Shaping a minibinder against a Dipteronia TF-B3 protein

The surface this binder covers has two parts: a helix with exposed hydrophobic side chains, and a neighbouring patch rich in charged and polar groups. Both belong to a TF-B3 domain-containing protein from Dipteronia, and the sequence here may be just one of its domains.

Target: MSLISWNELEQEAAEALGLLKTGVVTRAEAGTSQTDNRARTLDDPPPDLKNHIESSYNGKDILLVMEKTITASDIDEKQNRLLFGVNNVKNQFLITQEEKNKVNQPGGLQVSVIDPCFETIPGVKLKKRTKKESQYSAYVLTGNWSKIPQNEMNHLRKNDTVRLWSFRHGSELFFALVKT

Starting minibinder, 94 residues: QPPITEQERRIMNILSEIMYLLTEEQQREILERFYDRMGVKNAEERIEERVDAFRNGLPGTQIDLIADVRKKVKSKSRKELLTTFLEVIQEVIQ

The predicted pose of the binder on its target:
Amino acid sequence: MSLISWNELEQEAAEALGLLKTGVVTRAEAGTSQTDNRARTLDDPPPDLKNHIESSYNGKDILLVMEKTITASDIDEKQNRLLFGVNNVKNQFLITQEEKNKVNQPGGLQVSVIDPCFETIPGVKLKKRTKKESQYSAYVLTGNWSKIPQNEMNHLRKNDTVRLWSFRHGSELFFALVKT
Amino acid sequence: QPPITEQERRIMNILSEIMYLLTEEQQREILERFYDRMGVKNAEERIEERVDAFRNGLPGTQIDLIADVRKKVKSKSRKELLTTFLEVIQEVIQ
């Protein structure tokens, strides 16, 4: 089988993508396409989470960090990490240069995470990883992350949609994970 | 080895977009066939890592995949790898 030209390869790839987008060939099961315009703003956390953050931590600067669908690897005890791409981050949650430096260091940035049951999980480590070839960057929450999917009361399963929020307790960065 | 050209990057981005639209089962089948055709043995763990990356929508997954395979199959050019990958996609999605 002869190799095609670069231009032909690009054209064939683009055509295959176009056919998938129009539904002419087999397509992935689409998520819900319905989003009501009456939805709350993306920067409004659930009222019970907001109340918890404010009353228990005097939390400030509550930001939506990202939304993702939980993968099998996110709940795998051996992997012990929640992964999200830098391009999936909705709001910049790292403020100081010290924090930005620490996420690139082997030990990472120490953070606490409020789990879906409103229990605070200390000893989570935030790290940033960059792949050299693609220059892609992602964040991981590791360290004590595994305690969150291991707690059966959280009911965290593959294909759940979650939102990660950040806030400040004094100068310290905290996260909160909620299911949507 | 030469740097990725702009056209190579565009093609790899298109292939990533295709992969993002596919089901997990289709992604796995494509990767299994691709690794088999490239002669990469014991690829099961690598396949699951790439499925996870595509399920997470991570940018650059195709670029990293091709780079890794080129290190293992030094006799194949990027054009050969990308042509084969698209052929496998077309076989699975038809």

All structures and effects on binding are computed, so treat them as informed guesses rather than measurements. Each mutant is built on the template, meaning the best design so far, and judged against it. Mutations are always in the binder. At the start, its helices 1 and 5 lie against the target helix, while helices 3 and 4 face the polar patch.

Is binding gained or reduced with Glu87 to Ile and Ile93 to Val? Sharply reduced, the prediction says. In helix 5, Ile93 rests against target Leu20 and Val25, while Glu87 only grazes the target. Shorter valine may loosen that packing, but the mutant cannot be placed reliably enough to tell.

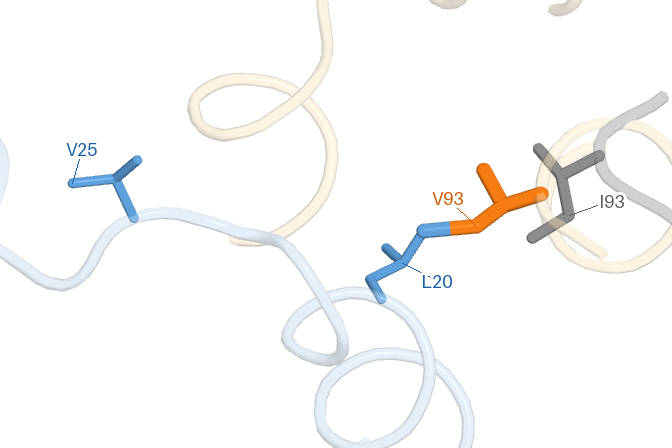
Ile93 to Val near target Leu20 and Val25, with the old side chain gray, the new one orange and target residues blue. Each close-up shows one of several predicted models, with close polar atoms joined by dashes; a bond that most other predictions lack is treated as absent in the text.

Does the mutant with Lys72 to Leu and Gln90 to Lys outperform the template? Yes, it is predicted to bind better, and becomes the template. Gln90 in helix 5 hardly reaches target Glu12, whereas positively charged lysine forms a salt bridge with it. That is a plausible cause, though Leu72, with no lasting target contact, could help indirectly.

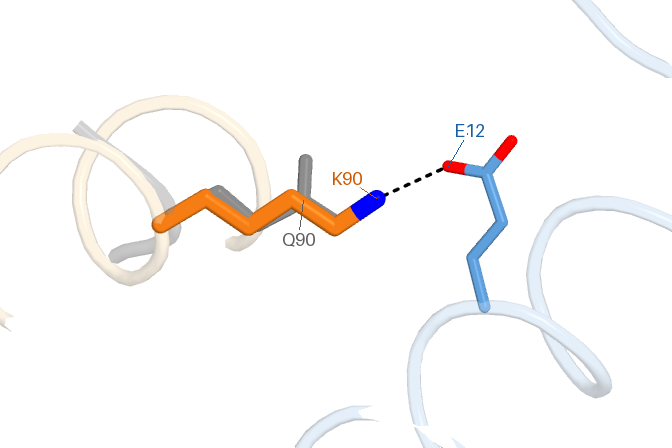
Gln90 to Lys beside target Glu12.

Is Arg46 to Leu with Glu48 to Asp an upgrade? No, a predicted downgrade. Neither helix 3 position engages the target steadily beforehand, and afterwards Asp48 merely brushes target Ser73. Packing against target Asn87 and Ser134 is lost elsewhere, for no obvious reason.

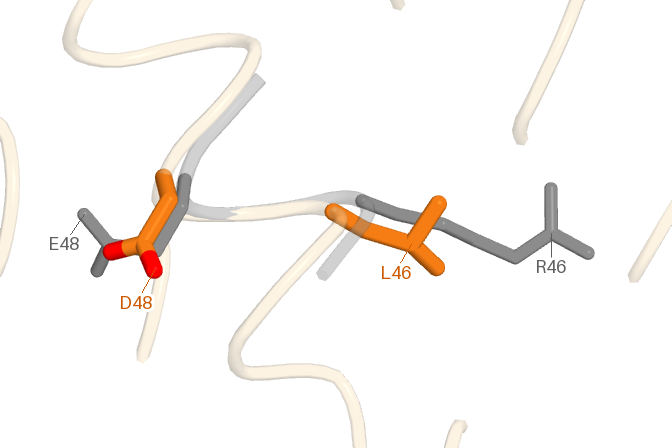
Arg46 to Leu and Glu48 to Asp, with no target residue near enough to draw.

Do Gln7 to Tyr and Leu86 to Val weaken or strengthen the association? They weaken it, as modelled. In helix 1, tyrosine still lies against target Trp6 but gives up glutamine's hydrogen bonds to target Asn7 and Glu10. In helix 5, the smaller valine no longer reaches target Ala13. Either loss could matter.

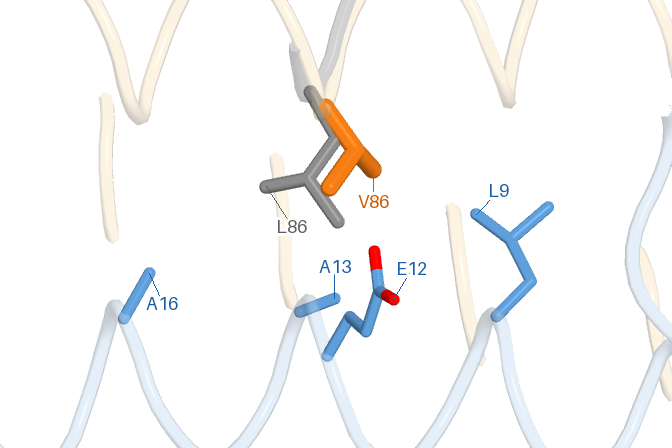
Leu86 to Val among target Leu9, Glu12, Ala13 and Ala16.

Should Leu22 to Ile with Asp52 to Trp be avoided? Yes, predicted binding drops. Loop residue 22 touches target Leu20 either way. In helix 3, tryptophan finds packing that includes target Leu83 and Phe84, but loses aspartate's hydrogen bond to target Thr71 and salt bridge to Arg81. Bulk seems a poor trade for those polar links.

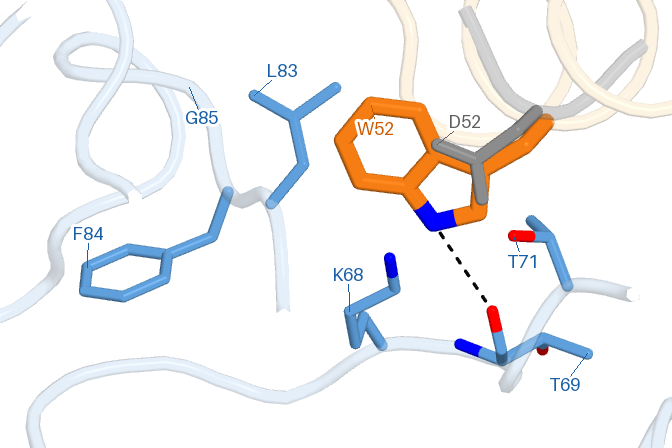
Asp52 to Trp near target Lys68, Thr71, Leu83 and Phe84, with the old binder overlaid on the new pose.

What happens if we introduce Lys71 to Tyr and Lys79 to Phe? Computed binding decreases. Position 71 loses only a faint contact. In helix 5, phenylalanine packs against target Trp6 and Leu9, but its ring cannot replace lysine's hydrogen bond to the backbone of target Ile4. Packing against target Leu3 also goes, which may contribute.

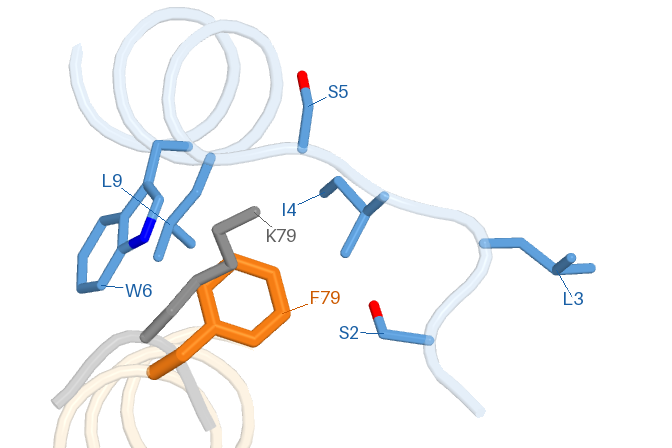
Lys79 to Phe beside target Leu3, Ile4, Trp6 and Leu9.

Is binding gained or reduced with Glu17 to Leu and Glu49 to Asp? Greatly reduced, in the prediction. Binder residue 17 keeps touching target Leu17. Residue 49, previously almost free, now forms salt bridges with target Lys68 and Arg81 but sits near negatively charged Asp74. The binder shifts and its Asp52 loses the hydrogen bond to target Thr71, so the new bridges may come at the expense of overall fit.

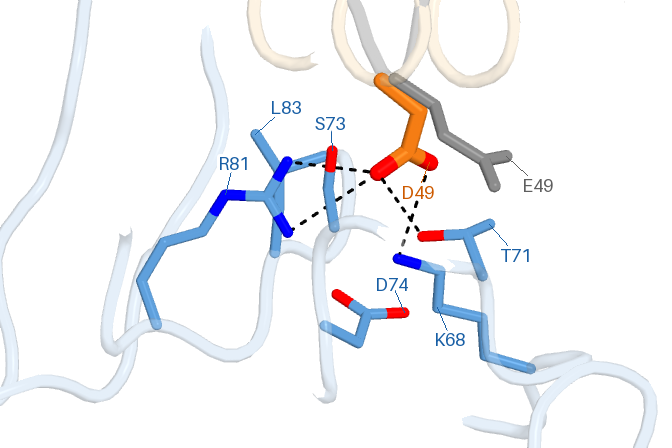
Glu49 to Asp near target Lys68, Asp74 and Arg81, with the old binder overlaid on the new pose.

Does the mutant with Glu45 to Asp and Glu48 to Asp outperform the template? Yes, by a wide predicted margin, and it becomes the template. Neither glutamate holds the target steadily. With both side chains one carbon shorter, the binder settles differently: Asp45 pairs with target Arg81 and Arg129, while Asp48 pairs with Arg81 and hydrogen-bonds to target Thr71. These attractions appear to outweigh Asp48's closeness to target Asp74. Asp48 also featured in an earlier losing mutant, so context probably matters.

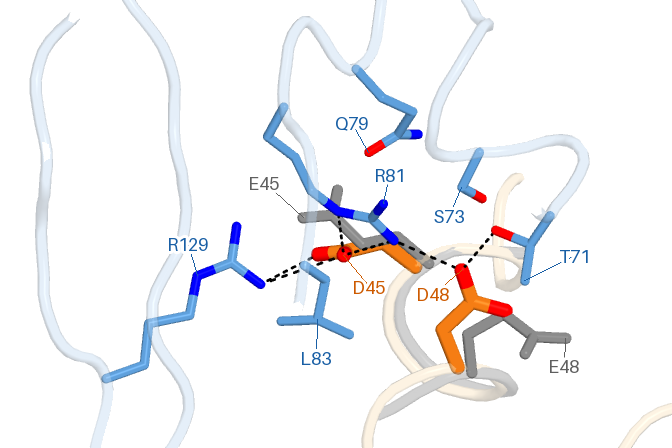
Glu45 to Asp and Glu48 to Asp near target Thr71, Arg81 and Arg129, with the old binder overlaid on the new pose.

Is Asp45 to Trp with Arg55 to Glu an upgrade? No, a steep predicted downgrade. Glu55 picks up contact with target Thr71, but uncharged Trp45 loses both arginine partners and the binder moves. Losing those salt bridges is the likely cost.

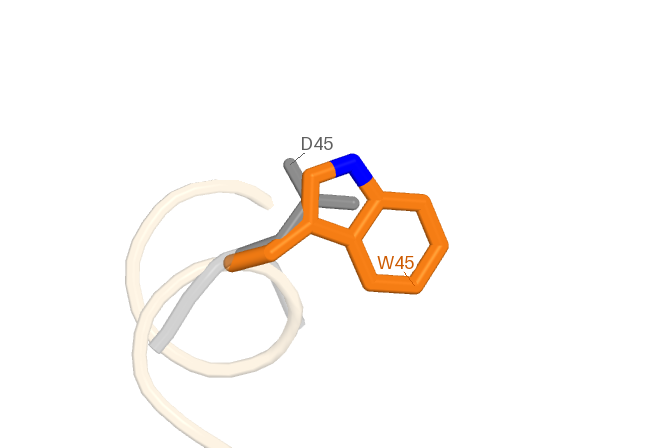
Asp45 to Trp, with the old binder overlaid on the new pose and no target residue close enough to draw.

Do Glu8 to Asp and Ile14 to Phe weaken or strengthen the association? Neither, as computed, so the template stays. In helix 1, residue 8 still meets target Trp6, and phenylalanine keeps target Ala13 and Ala14 while trading Leu17 for Glu10. The small alanines apparently leave room for a ring without rewarding it.

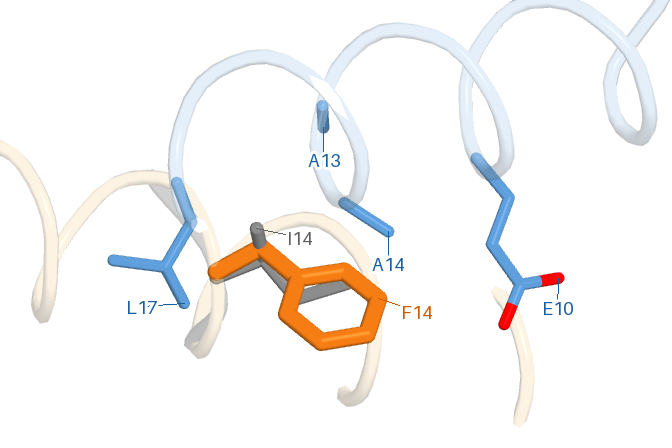
Ile14 to Phe against target Glu10, Ala13, Ala14 and Leu17.

Should Asp45 to Tyr with Arg50 to Met be avoided? Yes, expected binding falls heavily. Methionine removes a positive charge from beside target Lys131, but tyrosine swaps the arginine salt bridges for contacts with target Asp76 and Gln79. Binder Asp48 also lets go of target Thr71, suggesting that the two aspartates work together.

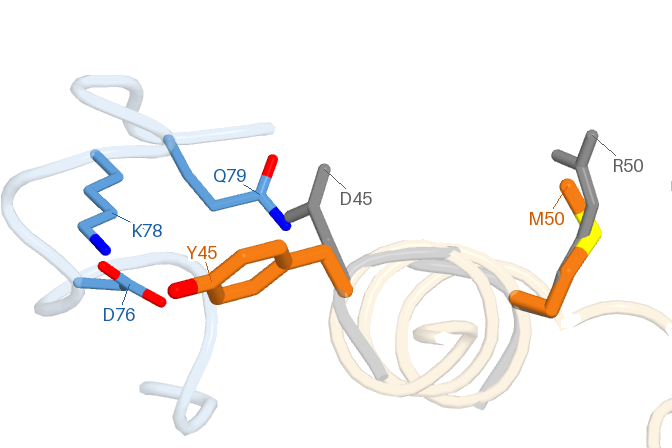
Asp45 to Tyr and Arg50 to Met with target Asp76, Lys78 and Gln79, the old binder overlaid on the new pose.

What happens with Asp48 to Glu and Arg50 to Asn? Predicted binding stays about level, and the template is kept. Both positions disengage, giving up Asp48's polar links but also the like-charge encounters with target Asp74 and Lys131. Binder Asp45 loses target Arg129 and gains Lys68 and Thr71, which may balance the account.

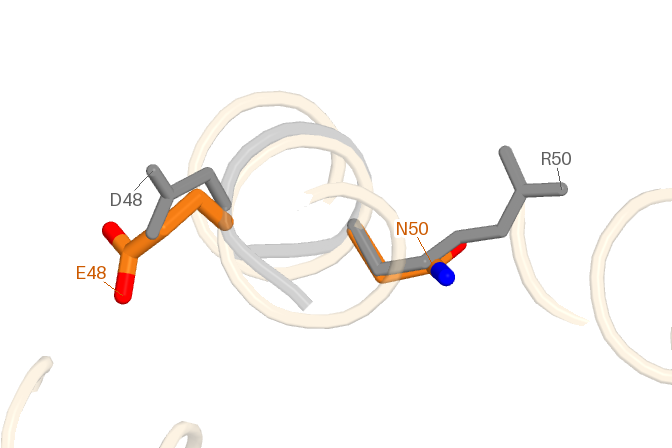
Asp48 to Glu and Arg50 to Asn, with the old binder overlaid on the new pose and no target residue in drawing range.

Is binding gained or reduced with Lys79 to Val and Leu82 to Trp? Neither; it is modelled as roughly unchanged, and the pair is not kept. Valine loses the hydrogen bond to target Ile4, while the larger tryptophan reaches target Leu9 as well as Trp6. Either the extra packing compensates or that bond matters little.

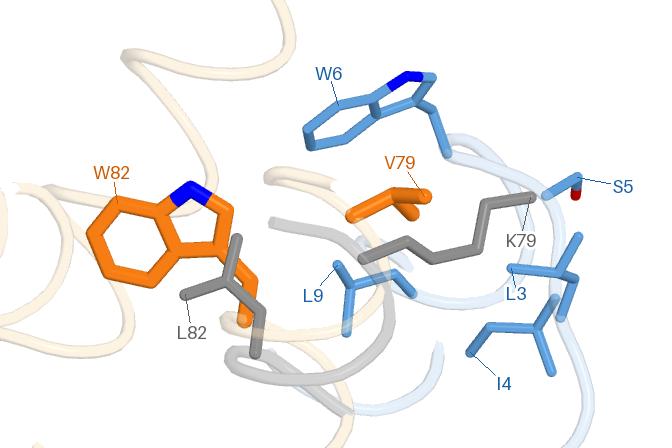
Lys79 to Val and Leu82 to Trp near target Ile4, Trp6 and Leu9.

Does the mutant with Leu21 to Glu and Leu58 to His outperform the template? No, they are predicted to perform alike, so the template stands. Residue 21 loses its backbone hydrogen bond to target Ala28. In a binder loop, His58 stays against target Tyr136 and adds a hydrogen bond to Asn87, perhaps an even exchange.

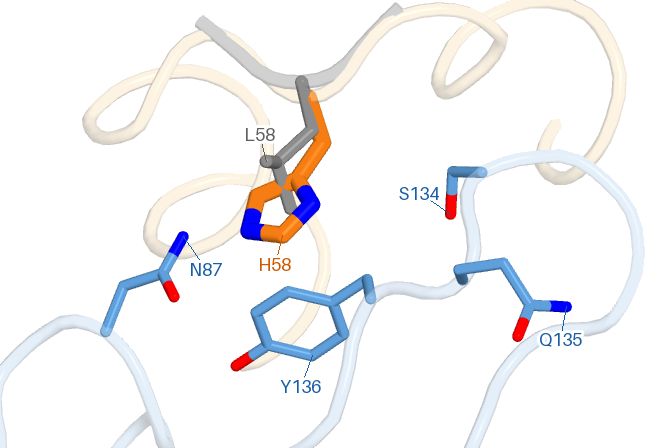
Leu58 to His beside target Asn87 and Tyr136.

Is Asp45 to Ala with Pro59 to Leu an upgrade? No, a large computed downgrade. Leu59 gains loop packing against target Asn87 and Tyr136, but alanine has no charge to offer the arginines. With a small replacement faring badly too, lost charge looks a better explanation than crowding at position 45.

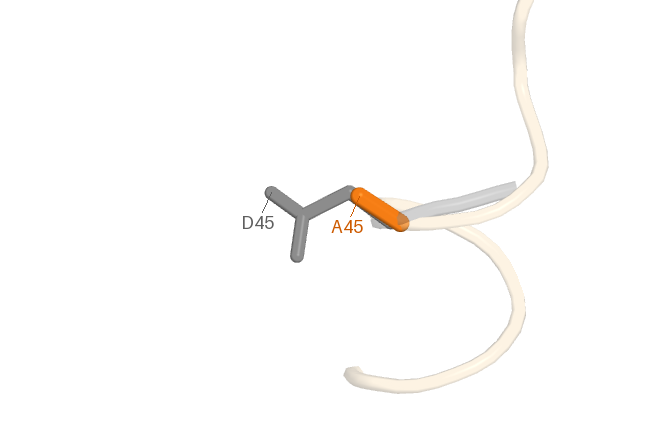
Asp45 to Ala, with the old binder overlaid on the new pose and no target residue near enough to show.

Do Arg50 to Lys and Arg55 to Gln weaken or strengthen the association? They are predicted to strengthen it, and both are kept. In helix 3, Lys50 stops pressing against target Lys131, though the two positive charges remain close. Gln55 drops a glancing contact with target Gly31 to Ser33. Reduced repulsion is possible, but the contacts do not clearly explain the gain.

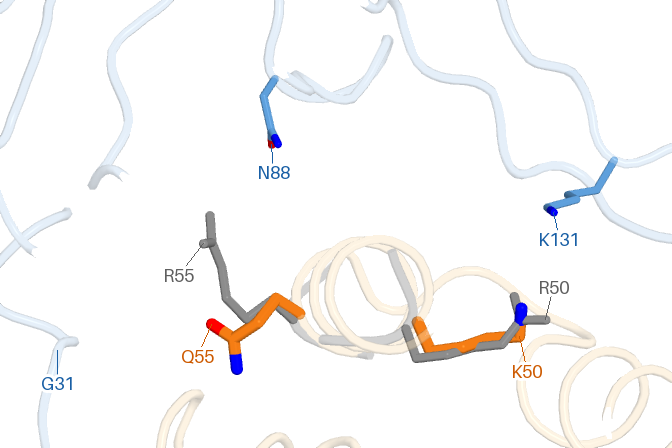
Arg50 to Lys and Arg55 to Gln with target Gly31, Asn88 and Lys131.

That mutant is the best overall, with a confidently modelled interface and far better predicted binding than the start. It carries Glu45 to Asp, Glu48 to Asp, Arg50 to Lys, Arg55 to Gln, Lys72 to Leu and Gln90 to Lys.

Final sequence: QPPITEQERRIMNILSEIMYLLTEEQQREILERFYDRMGVKNAEDRIDEKVDAFQNGLPGTQIDLIADVRKLVKSKSRKELLTTFLEVIKEVIQ

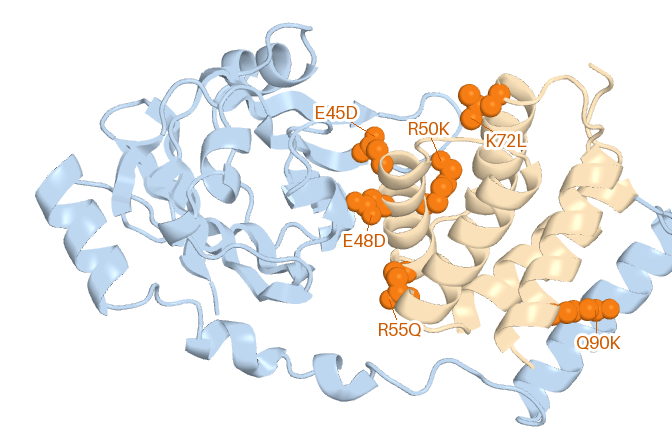
The final complex, with the target pale blue, the binder pale orange and side chains that differ from the start as orange spheres.

Along the target helix, the predictions favor a hydrophobic face with polar edges. Binder Ile11, Ile14, Ile18, Leu82 and Leu86 cover target Trp6, Leu9, Ala13, Leu17 and Leu20, with binder Ile93 against target Val25. At the edges, Gln7 hydrogen-bonds to target Asn7 and Glu10, and Lys90 supplies a positive partner for target Glu12.

At the polar patch, they favor acidic side chains on helix 3, especially a short one at 45 facing target Arg81 and Arg129. Binder Asp48 and Glu49 add salt bridges, though 48 seems more forgiving, and Asp52 supplies hydrogen bonds. Since mutations come in pairs, individual blame is uncertain, but the predictions argue against uncharged residues at 45, aromatic rings at 7, 52 or 79, and shorter side chains at 49, 86 or 93.